The surface this nanobody covers is an exposed β-strand edge, together with the loop leading into it and parts of nearby helices. It belongs to a TusA family sulfurtransferase from an Anaerolineae bacterium.

Target sequence: MERKTQVETEASQSVFGANVFCDVGGKCCADGPIEEISALMRNLEPGQTLEVRATHVSVMADLGPWTRLTGNEIVQHENDRYLLRRGG

Starting nanobody: QVQLQESGGGLVMTGGSLRLSCAVSGRISSDSQIAWFRQAPGKEREFVSGMYWGRNITYSADSVKDRFTISRDKTKNTVYLQMNSLKPEDTAVYYCAANKGGGNTNKRPEKNYDYWGQGTQVTVSS

Predicted complex (target, then binder):
Amino acid sequence: MERKTQVETEASQSVFGANVFCDVGGKCCADGPIEEISALMRNLEPGQTLEVRATHVSVMADLGPWTRLTGNEIVQHENDRYLLRRGG
Amino acid sequence: QVQLQESGGGLVMTGGSLRLSCAVSGRISSDSQIAWFRQAPGKEREFVSGMYWGRNITYSADSVKDRFTISRDKTKNTVYLQMNSLKPEDTAVYYCAANKGGGNTNKRPEKNYDYWGQGTQVTVSS
């Protein structure tokens, strides 16, 4: 019988050492992940970082444009993880 | 009512690691926030790292964000602080704190936490 729920399941943690980490998972944009990311960014000081894990293509496609429109920056992208820096 | 019990503190050499545990009893919702604070002798208590109980959102102070990781195990109702690459300046009493949700996640949030543990001592020697 499986013990999958007993595994150390901290795979959804910051890998970049960001100030804030948020895993929006597979949520699409209609479920509000961009709004959540925006709220977290507003609570950062300029230069601080937010790492986002996102696996839905609509969120992946929107993060670049959203970052540029809001004056923030994607400083690193690996697989489903994006390191964002608060502009200011 | 929420009750918190820290454990895992101790003496460790510079560069070493410790894992603190905060056992949580009582009702905790997905929006509850649990955080670690620390207080060194002669200094004010400061935020270290925090998270929501049921959401994958974590926060860390600049001084520890590269070295400390907060996590939780829902089956054990426990929050952990993994502390790596420890330095003498990390020497402090570490406190676990919690609220029932709706709190502010600002870096100076002592007033946003209603429940506190008694603390566990971490001493980092050179």

Residues are numbered sequentially along each chain, not by an antibody scheme. All structures here are modelled, and the effect of each change is inferred from the predicted interface rather than measured.

At the start, the binder's CDR2 runs alongside the target strand. Binder residues Asn56, Thr58 and Ser60 form backbone hydrogen bonds with target Asp23, Phe21 and Asn19, respectively. Between them, Ile57 rests against target Cys22 and Tyr59 against target Val20, while Arg55 forms a salt bridge with target Glu36. The framework also contributes: Asp62 and Lys65 meet the target's loop from Gly17 to Asn19, and Thr69 and Ser71 touch target Gln13 and Glu10. This design is the first template. Each candidate is built from the current template and compared with it, and all changes are to the binder.

The first candidate combines T58I and Y59N in CDR2 with T105F in CDR3, and is expected to reduce affinity. The model cannot place it reliably on the target. A small, polar asparagine may be a poor substitute for the ring that covered target Val20, but the three changes cannot be judged separately.

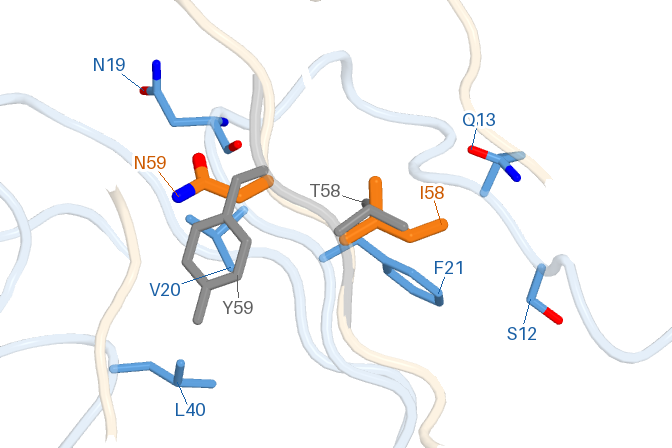
T58I and Y59N near target Val20 and Phe21, with old side chains in gray, new ones in orange and target residues in blue. In every panel, a dashed line is a polar contact in that particular model; only those that persist from model to model count as bonds in the text.

Lower affinity is also expected from I57R, Y59M and T105R, which leave the binding mode uncertain. Thr105 had no lasting contact to lose, whereas Ile57 and Tyr59 lay against target Cys22 and Val20. Bringing a charged arginine into that nonpolar contact is one plausible cost.

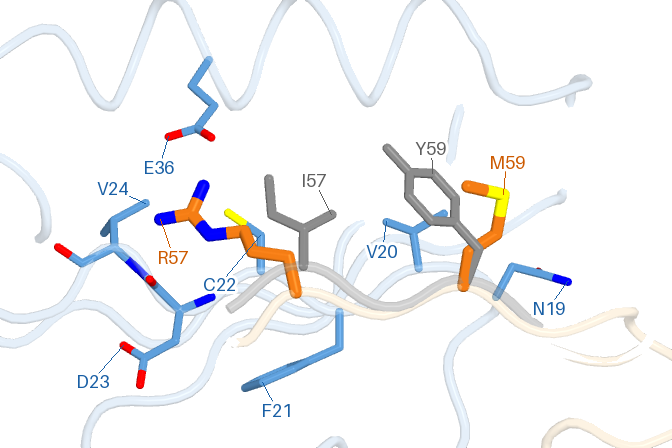
I57R and Y59M, laid onto the template's pose, near target Val20 and Cys22.

Pairing N56I with I57K is expected to reduce affinity. Again no dependable complex emerges. The pair puts a hydrophobic side chain beside the target's acidic Asp23 and a charged one beside its Cys22, and either mismatch could be responsible.

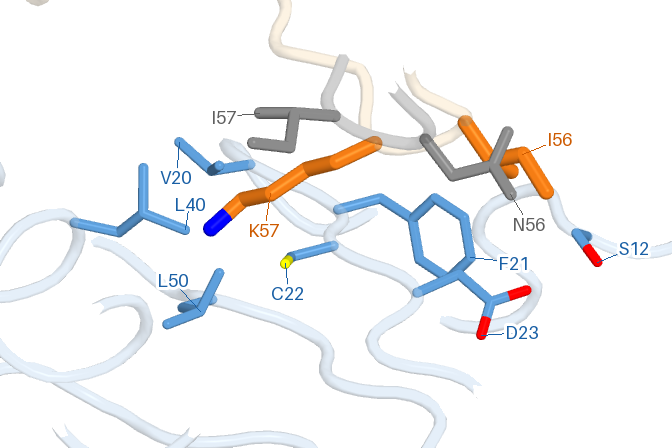
I57K and N56I, laid onto the template's pose, near target Cys22 and Asp23.

With R55F and Y59W, affinity is expected to fall. Phenylalanine cannot reproduce the salt bridge to target Glu36, and tryptophan needs more room beside target Val20. Since the model settles on no clear arrangement, it does not show whether either matters.

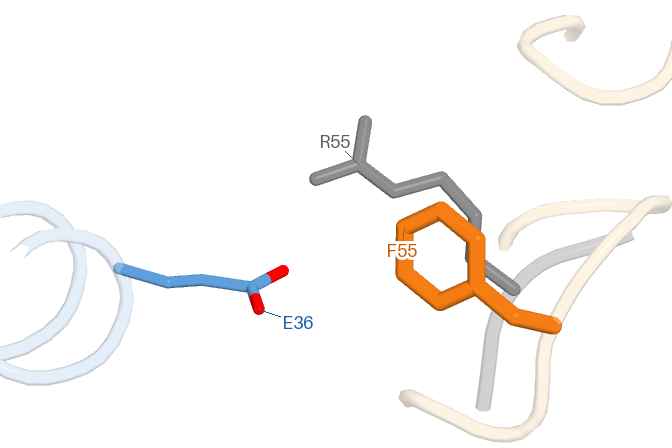
R55F, laid onto the template's pose, near target Glu36.

I57L, Y59T and T105S together are expected to leave affinity about the same. The binder, however, docks differently. Leu57 now lies against the target's Asp62, Pro65 and Trp66, and Thr59 against its Leu69 and Thr70, while position 105 stays out of contact. A similar outcome can thus conceal a different interface. The template is kept.

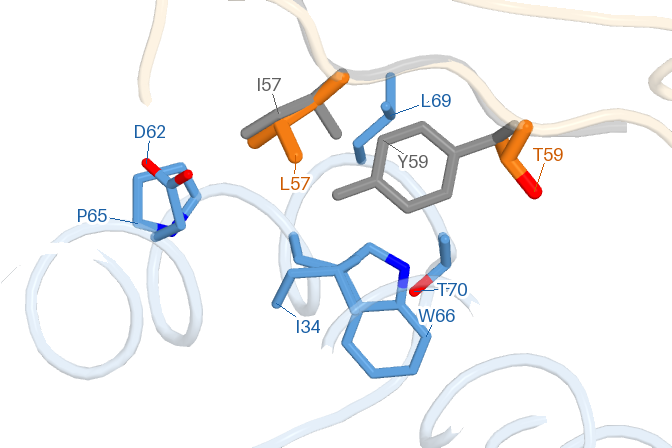
I57L and Y59T, with the old binder laid onto the new pose, near target Asp62, Pro65, Trp66, Leu69 and Thr70.

The combination of R55N, N56S and I57L is expected to weaken binding. Its placement is unresolved. It removes the charge that paired with target Glu36 and reshapes the side chain on target Cys22. Leucine is as hydrophobic as isoleucine, but lacks the β-branching that favors an extended strand, which may matter here.

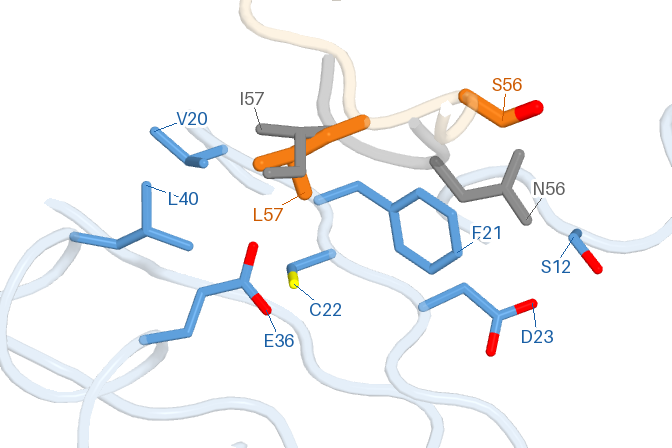
I57L and N56S, laid onto the template's pose, near target Cys22 and Asp23.

T58Y alone makes little difference to expected affinity. Tyr58 keeps the backbone hydrogen bond with target Phe21 and adds packing against that residue. Backbone pairing can survive a very different side chain, and an extra contact need not bring a gain. The change is not kept.

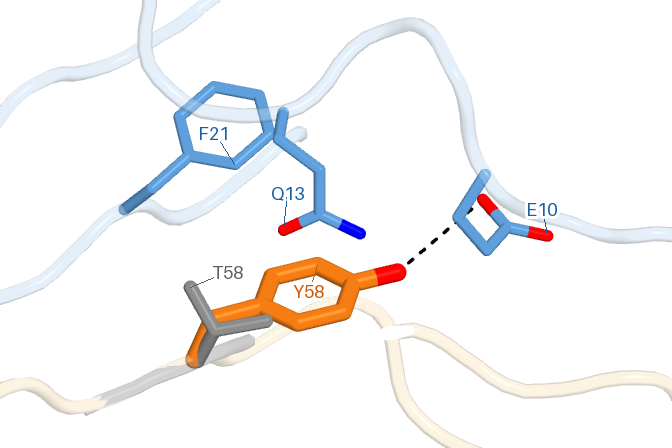
T58Y near target Gln13 and Phe21.

Next come I57P and T105Y, which are expected to reduce affinity. The model gives no trustworthy position for the binder. Proline restricts the backbone and could distort the CDR2 strand where it passes target Cys22, though an effect of the new CDR3 tyrosine cannot be excluded.

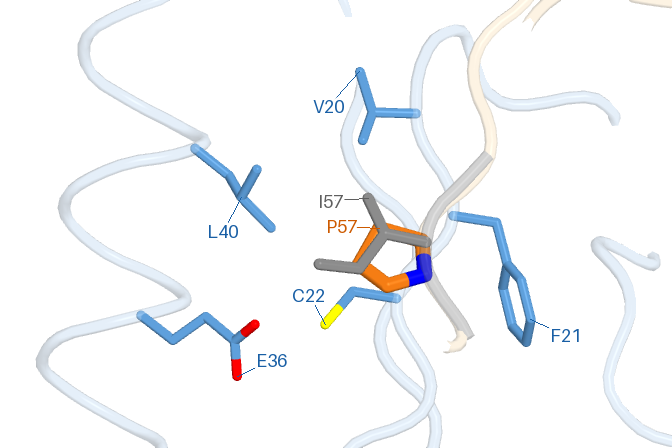
I57P, laid onto the template's pose, near target Val20 and Cys22.

Expected affinity holds steady with R55K, N56S and T58I. Lys55 does not maintain the salt bridge to target Glu36, but Ser56 and Ile58 preserve the backbone bonds to target Asp23 and Phe21. Ile58 also leans on Phe21, and the binder's Asn106 comes against target Asn43. Gains and losses may cancel, and the starting design remains the template.

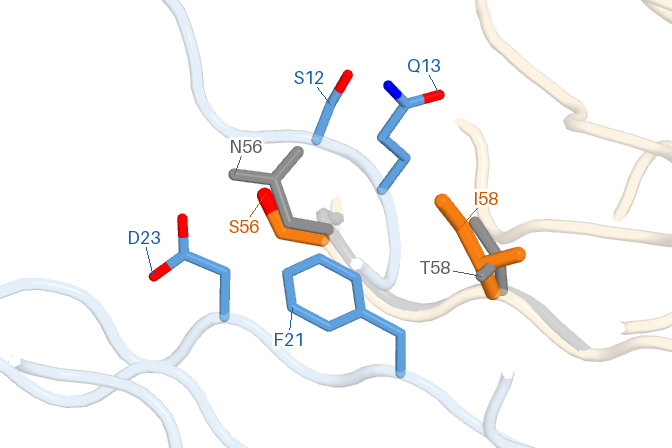
N56S and T58I near target Phe21 and Asp23.

N56S with Y59F is expected to enhance affinity. Ser56 makes the same contacts with target Asp23 as asparagine did. Phe59, lacking tyrosine's hydroxyl, now reaches target Leu40 as well as Val20. A wholly nonpolar ring plausibly suits this hydrophobic patch between strand and helix, although the serine may contribute too. Both changes enter the template.

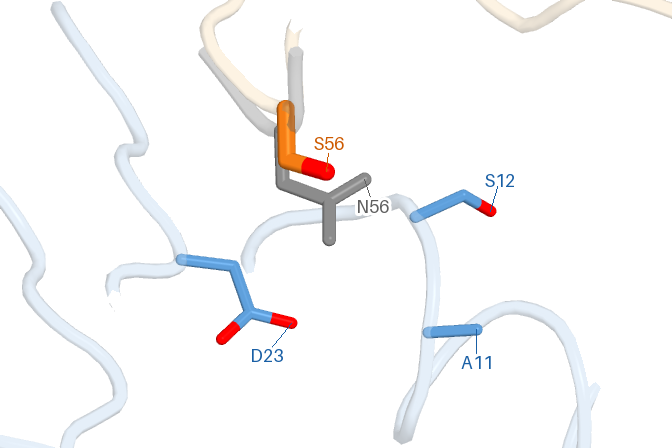
N56S near target Ser12 and Asp23.

S56Y, I57L and the CDR3 change R108H are expected to reduce affinity sharply. The modelled complex is no longer well defined. In the template, Ser56 sits against target Asp23 and Ile57 against target Cys22 and Leu40, while Arg108 makes no consistent contact. Added bulk and altered branching along the paired strand are therefore the likelier causes.

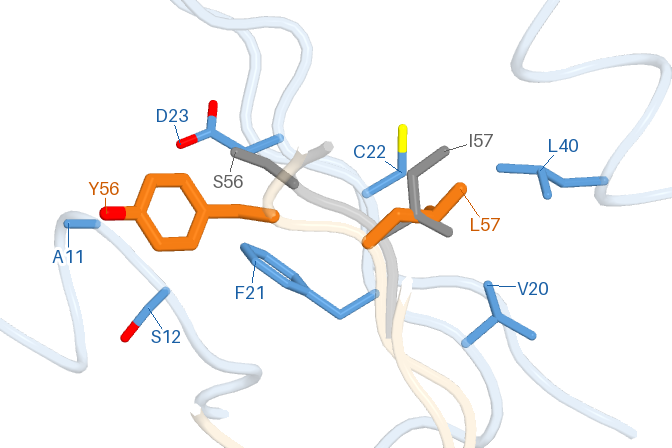
I57L and S56Y, laid onto the template's pose, near target Cys22, Asp23 and Leu40.

A drop in affinity is expected for R55K, F59Y and K100R. Lys55 again fails to hold target Glu36, and the restored tyrosine touches target Val20 but not Leu40. Position 100 in CDR3 stays clear of the target. The result fits a benefit from covering Leu40, but the lost salt bridge could also account for it.

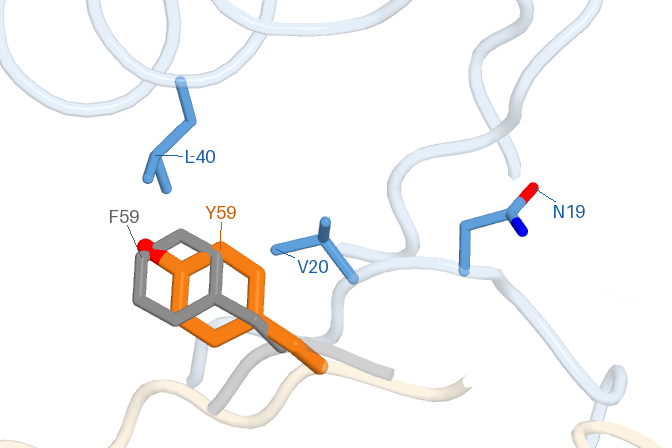
F59Y near target Val20 and Leu40.

The single CDR3 change N106L is expected to enhance affinity greatly. Asn106 only grazed target Asn43. Leu106 nestles against target Val20, Leu40 and Asn43, and hydrogen-bonds to Asn43 through its backbone. The backbone of the binder's Asn104 gains a bond to Asn43 as well.

There are losses too: Phe59 gives up its packing on target Val20 and Leu40, and Ser60 its backbone bond to target Asn19. Leucine appears to take over the hydrophobic patch while anchoring CDR3 to the helix. Because it is the only change, the predicted gain can be assigned to it, and this candidate becomes the template.

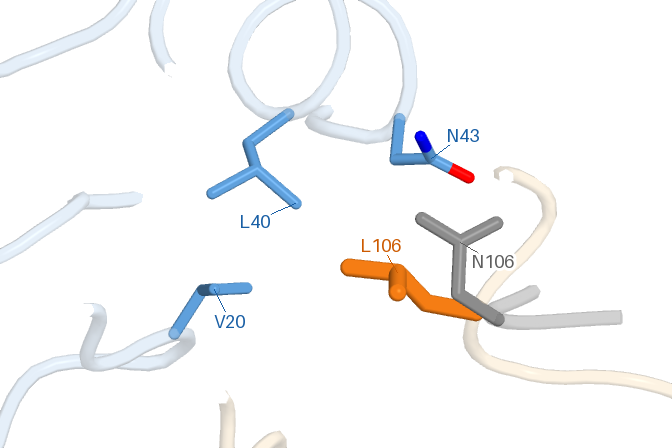
N106L near target Val20, Leu40 and Asn43.

T58L with N104G is expected to bring a large loss of affinity. Leu58 retains the backbone bond to target Phe21 and packs against it, but Gly104 loses the bond to target Asn43 and scarcely reaches it. Glycine's flexibility may loosen this stretch of CDR3, though the leucine is not tested separately.

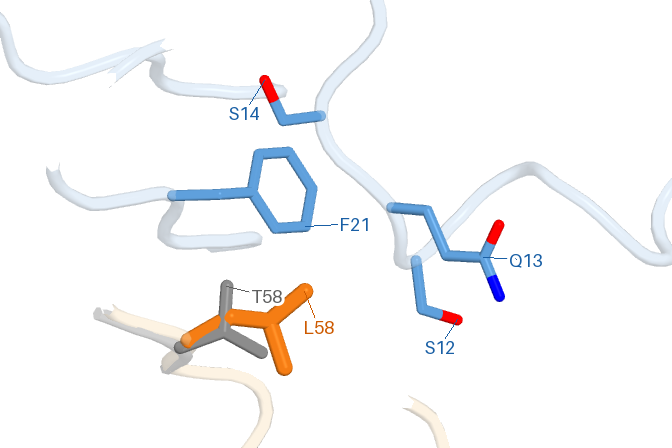
T58L near target Gln13 and Phe21.

Much weaker binding is expected from S56L and L106W. Leu56 preserves the contacts with target Asp23. Trp106 touches target Val20, Asn43 and Leu44, but loses Leu40 and the backbone bond to Asn43. New packing of the binder's Ile57 on target Glu36 and Phe59 on target Val20 evidently does not compensate. The indole may be too large to sit where leucine did, and position 56 may add its own cost.

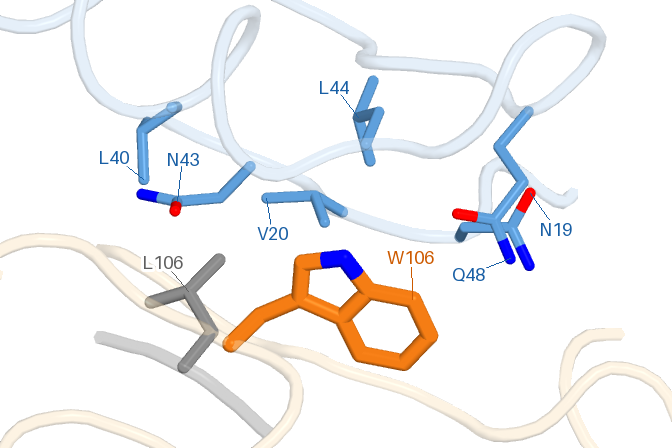
L106W near target Val20, Leu40, Asn43 and Leu44.

F59W, N104Y and N112D together are expected to enhance affinity. Trp59 packs on target Val20, which Phe59 had been only brushing. Tyr104 keeps the backbone bond to target Asn43, lies along the helix over Glu36, Ala39 and Leu40, and hydrogen-bonds to Glu36. Tyrosine suits such a mixed surface, offering a ring for packing and a hydroxyl for the carboxylate.

Asp112 in CDR3 makes no persistent contact, and the binder loses both Arg55's salt bridge and Lys65's packing on target Gly17. The two aromatic residues are the likely sources of the gain, though neither is isolated. All three changes pass into the template.

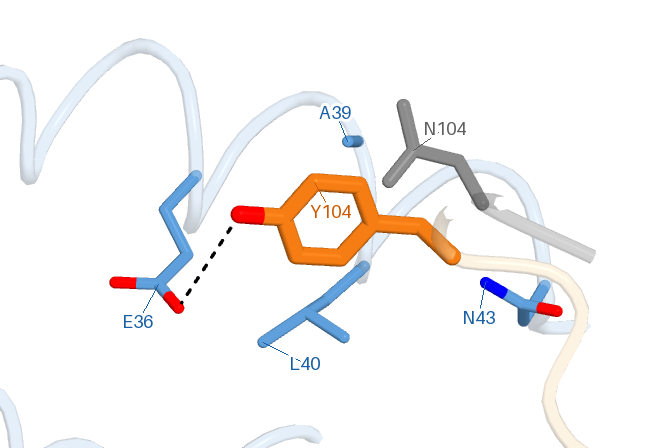
N104Y near target Glu36, Ala39, Leu40 and Asn43.

The CDR2 pair Y52F and T58Y is expected to reduce affinity. Position 52 has no stable target contact with either ring, and Tyr58 keeps its backbone bond while packing on target Phe21. These contacts do not explain the decline.

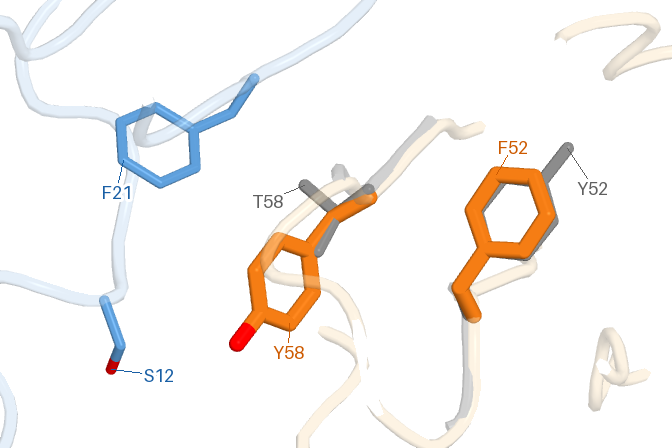
T58Y and Y52F with target Ser12 and Phe21.

For R55K, T58Y and the CDR3 change P109Y, expected affinity is essentially unchanged. Positions 55 and 109 stay off the target before and after. Tyr58 keeps its bond to target Phe21, packs on Phe21 and Gln13, and hydrogen-bonds to the backbone of target Ser14. The richer contacts again yield no net gain, so the template stands.

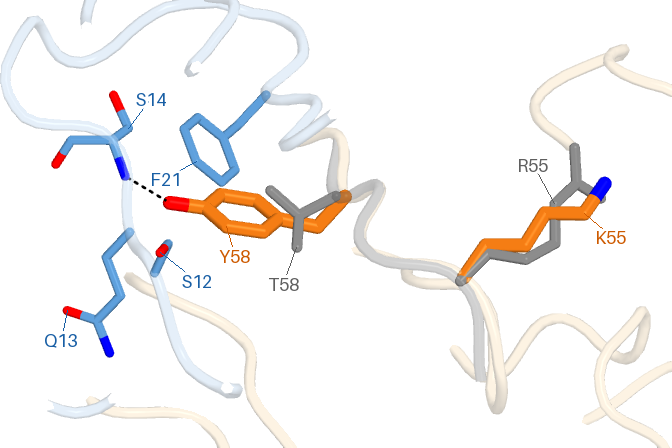
T58Y and R55K with target Gln13, Ser14 and Phe21.

The best design overall carries N56S, Y59W, N104Y, N106L and N112D. Its interface is modelled with confidence, and it is expected to have much higher affinity than the starting nanobody.

Final nanobody: QVQLQESGGGLVMTGGSLRLSCAVSGRISSDSQIAWFRQAPGKEREFVSGMYWGRSITWSADSVKDRFTISRDKTKNTVYLQMNSLKPEDTAVYYCAANKGGGYTLKRPEKDYDYWGQGTQVTVSS

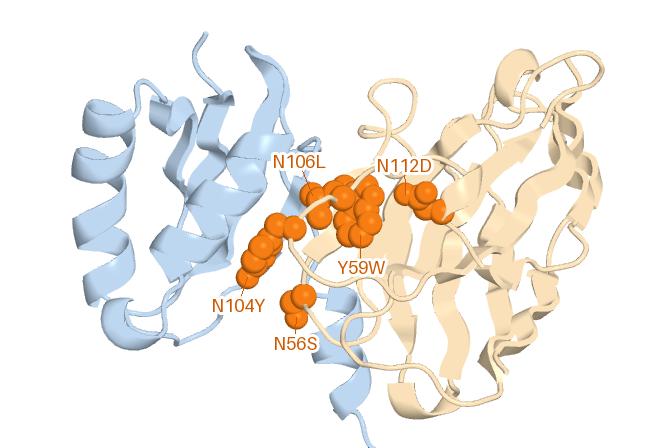
The final complex, with the target in pale blue, the binder in pale orange and side chains that differ from the start as orange spheres.

The predictions favor a binder that pairs with the target's strand edge and also covers the adjoining helix. Along the strand, binder positions 56, 58 and 60 supply backbone bonds to target Asp23, Phe21 and Asn19. A small serine serves at 56, and threonine is sufficient at 58, where larger residues add contacts without a predicted benefit. Position 57 is best left as isoleucine against target Cys22 and Leu40: every candidate that changes it loses or shifts the pose, although each carries other changes too. Position 59 favors an aromatic ring on target Val20, with the choice of ring apparently depending on its neighbors. In the framework, Asp62 bonds to target Asn19 and Gln48, Lys65 holds the target loop, and Thr69 rests on target Gln13.

On the helix side, the clearest preference is for a medium-sized aliphatic residue, leucine, at binder position 106, filling the space beside target Val20, Leu40 and Asn43. Tyrosine at 104 extends that cover to target Glu36 and Ala39, and both positions bond to Asn43 through their backbones. With these in place, Arg55's salt bridge appears dispensable. On the less certain evidence of combined changes, the predictions argue against charge or proline at 57, bulky residues at 56, glycine at 104 and tryptophan at 106.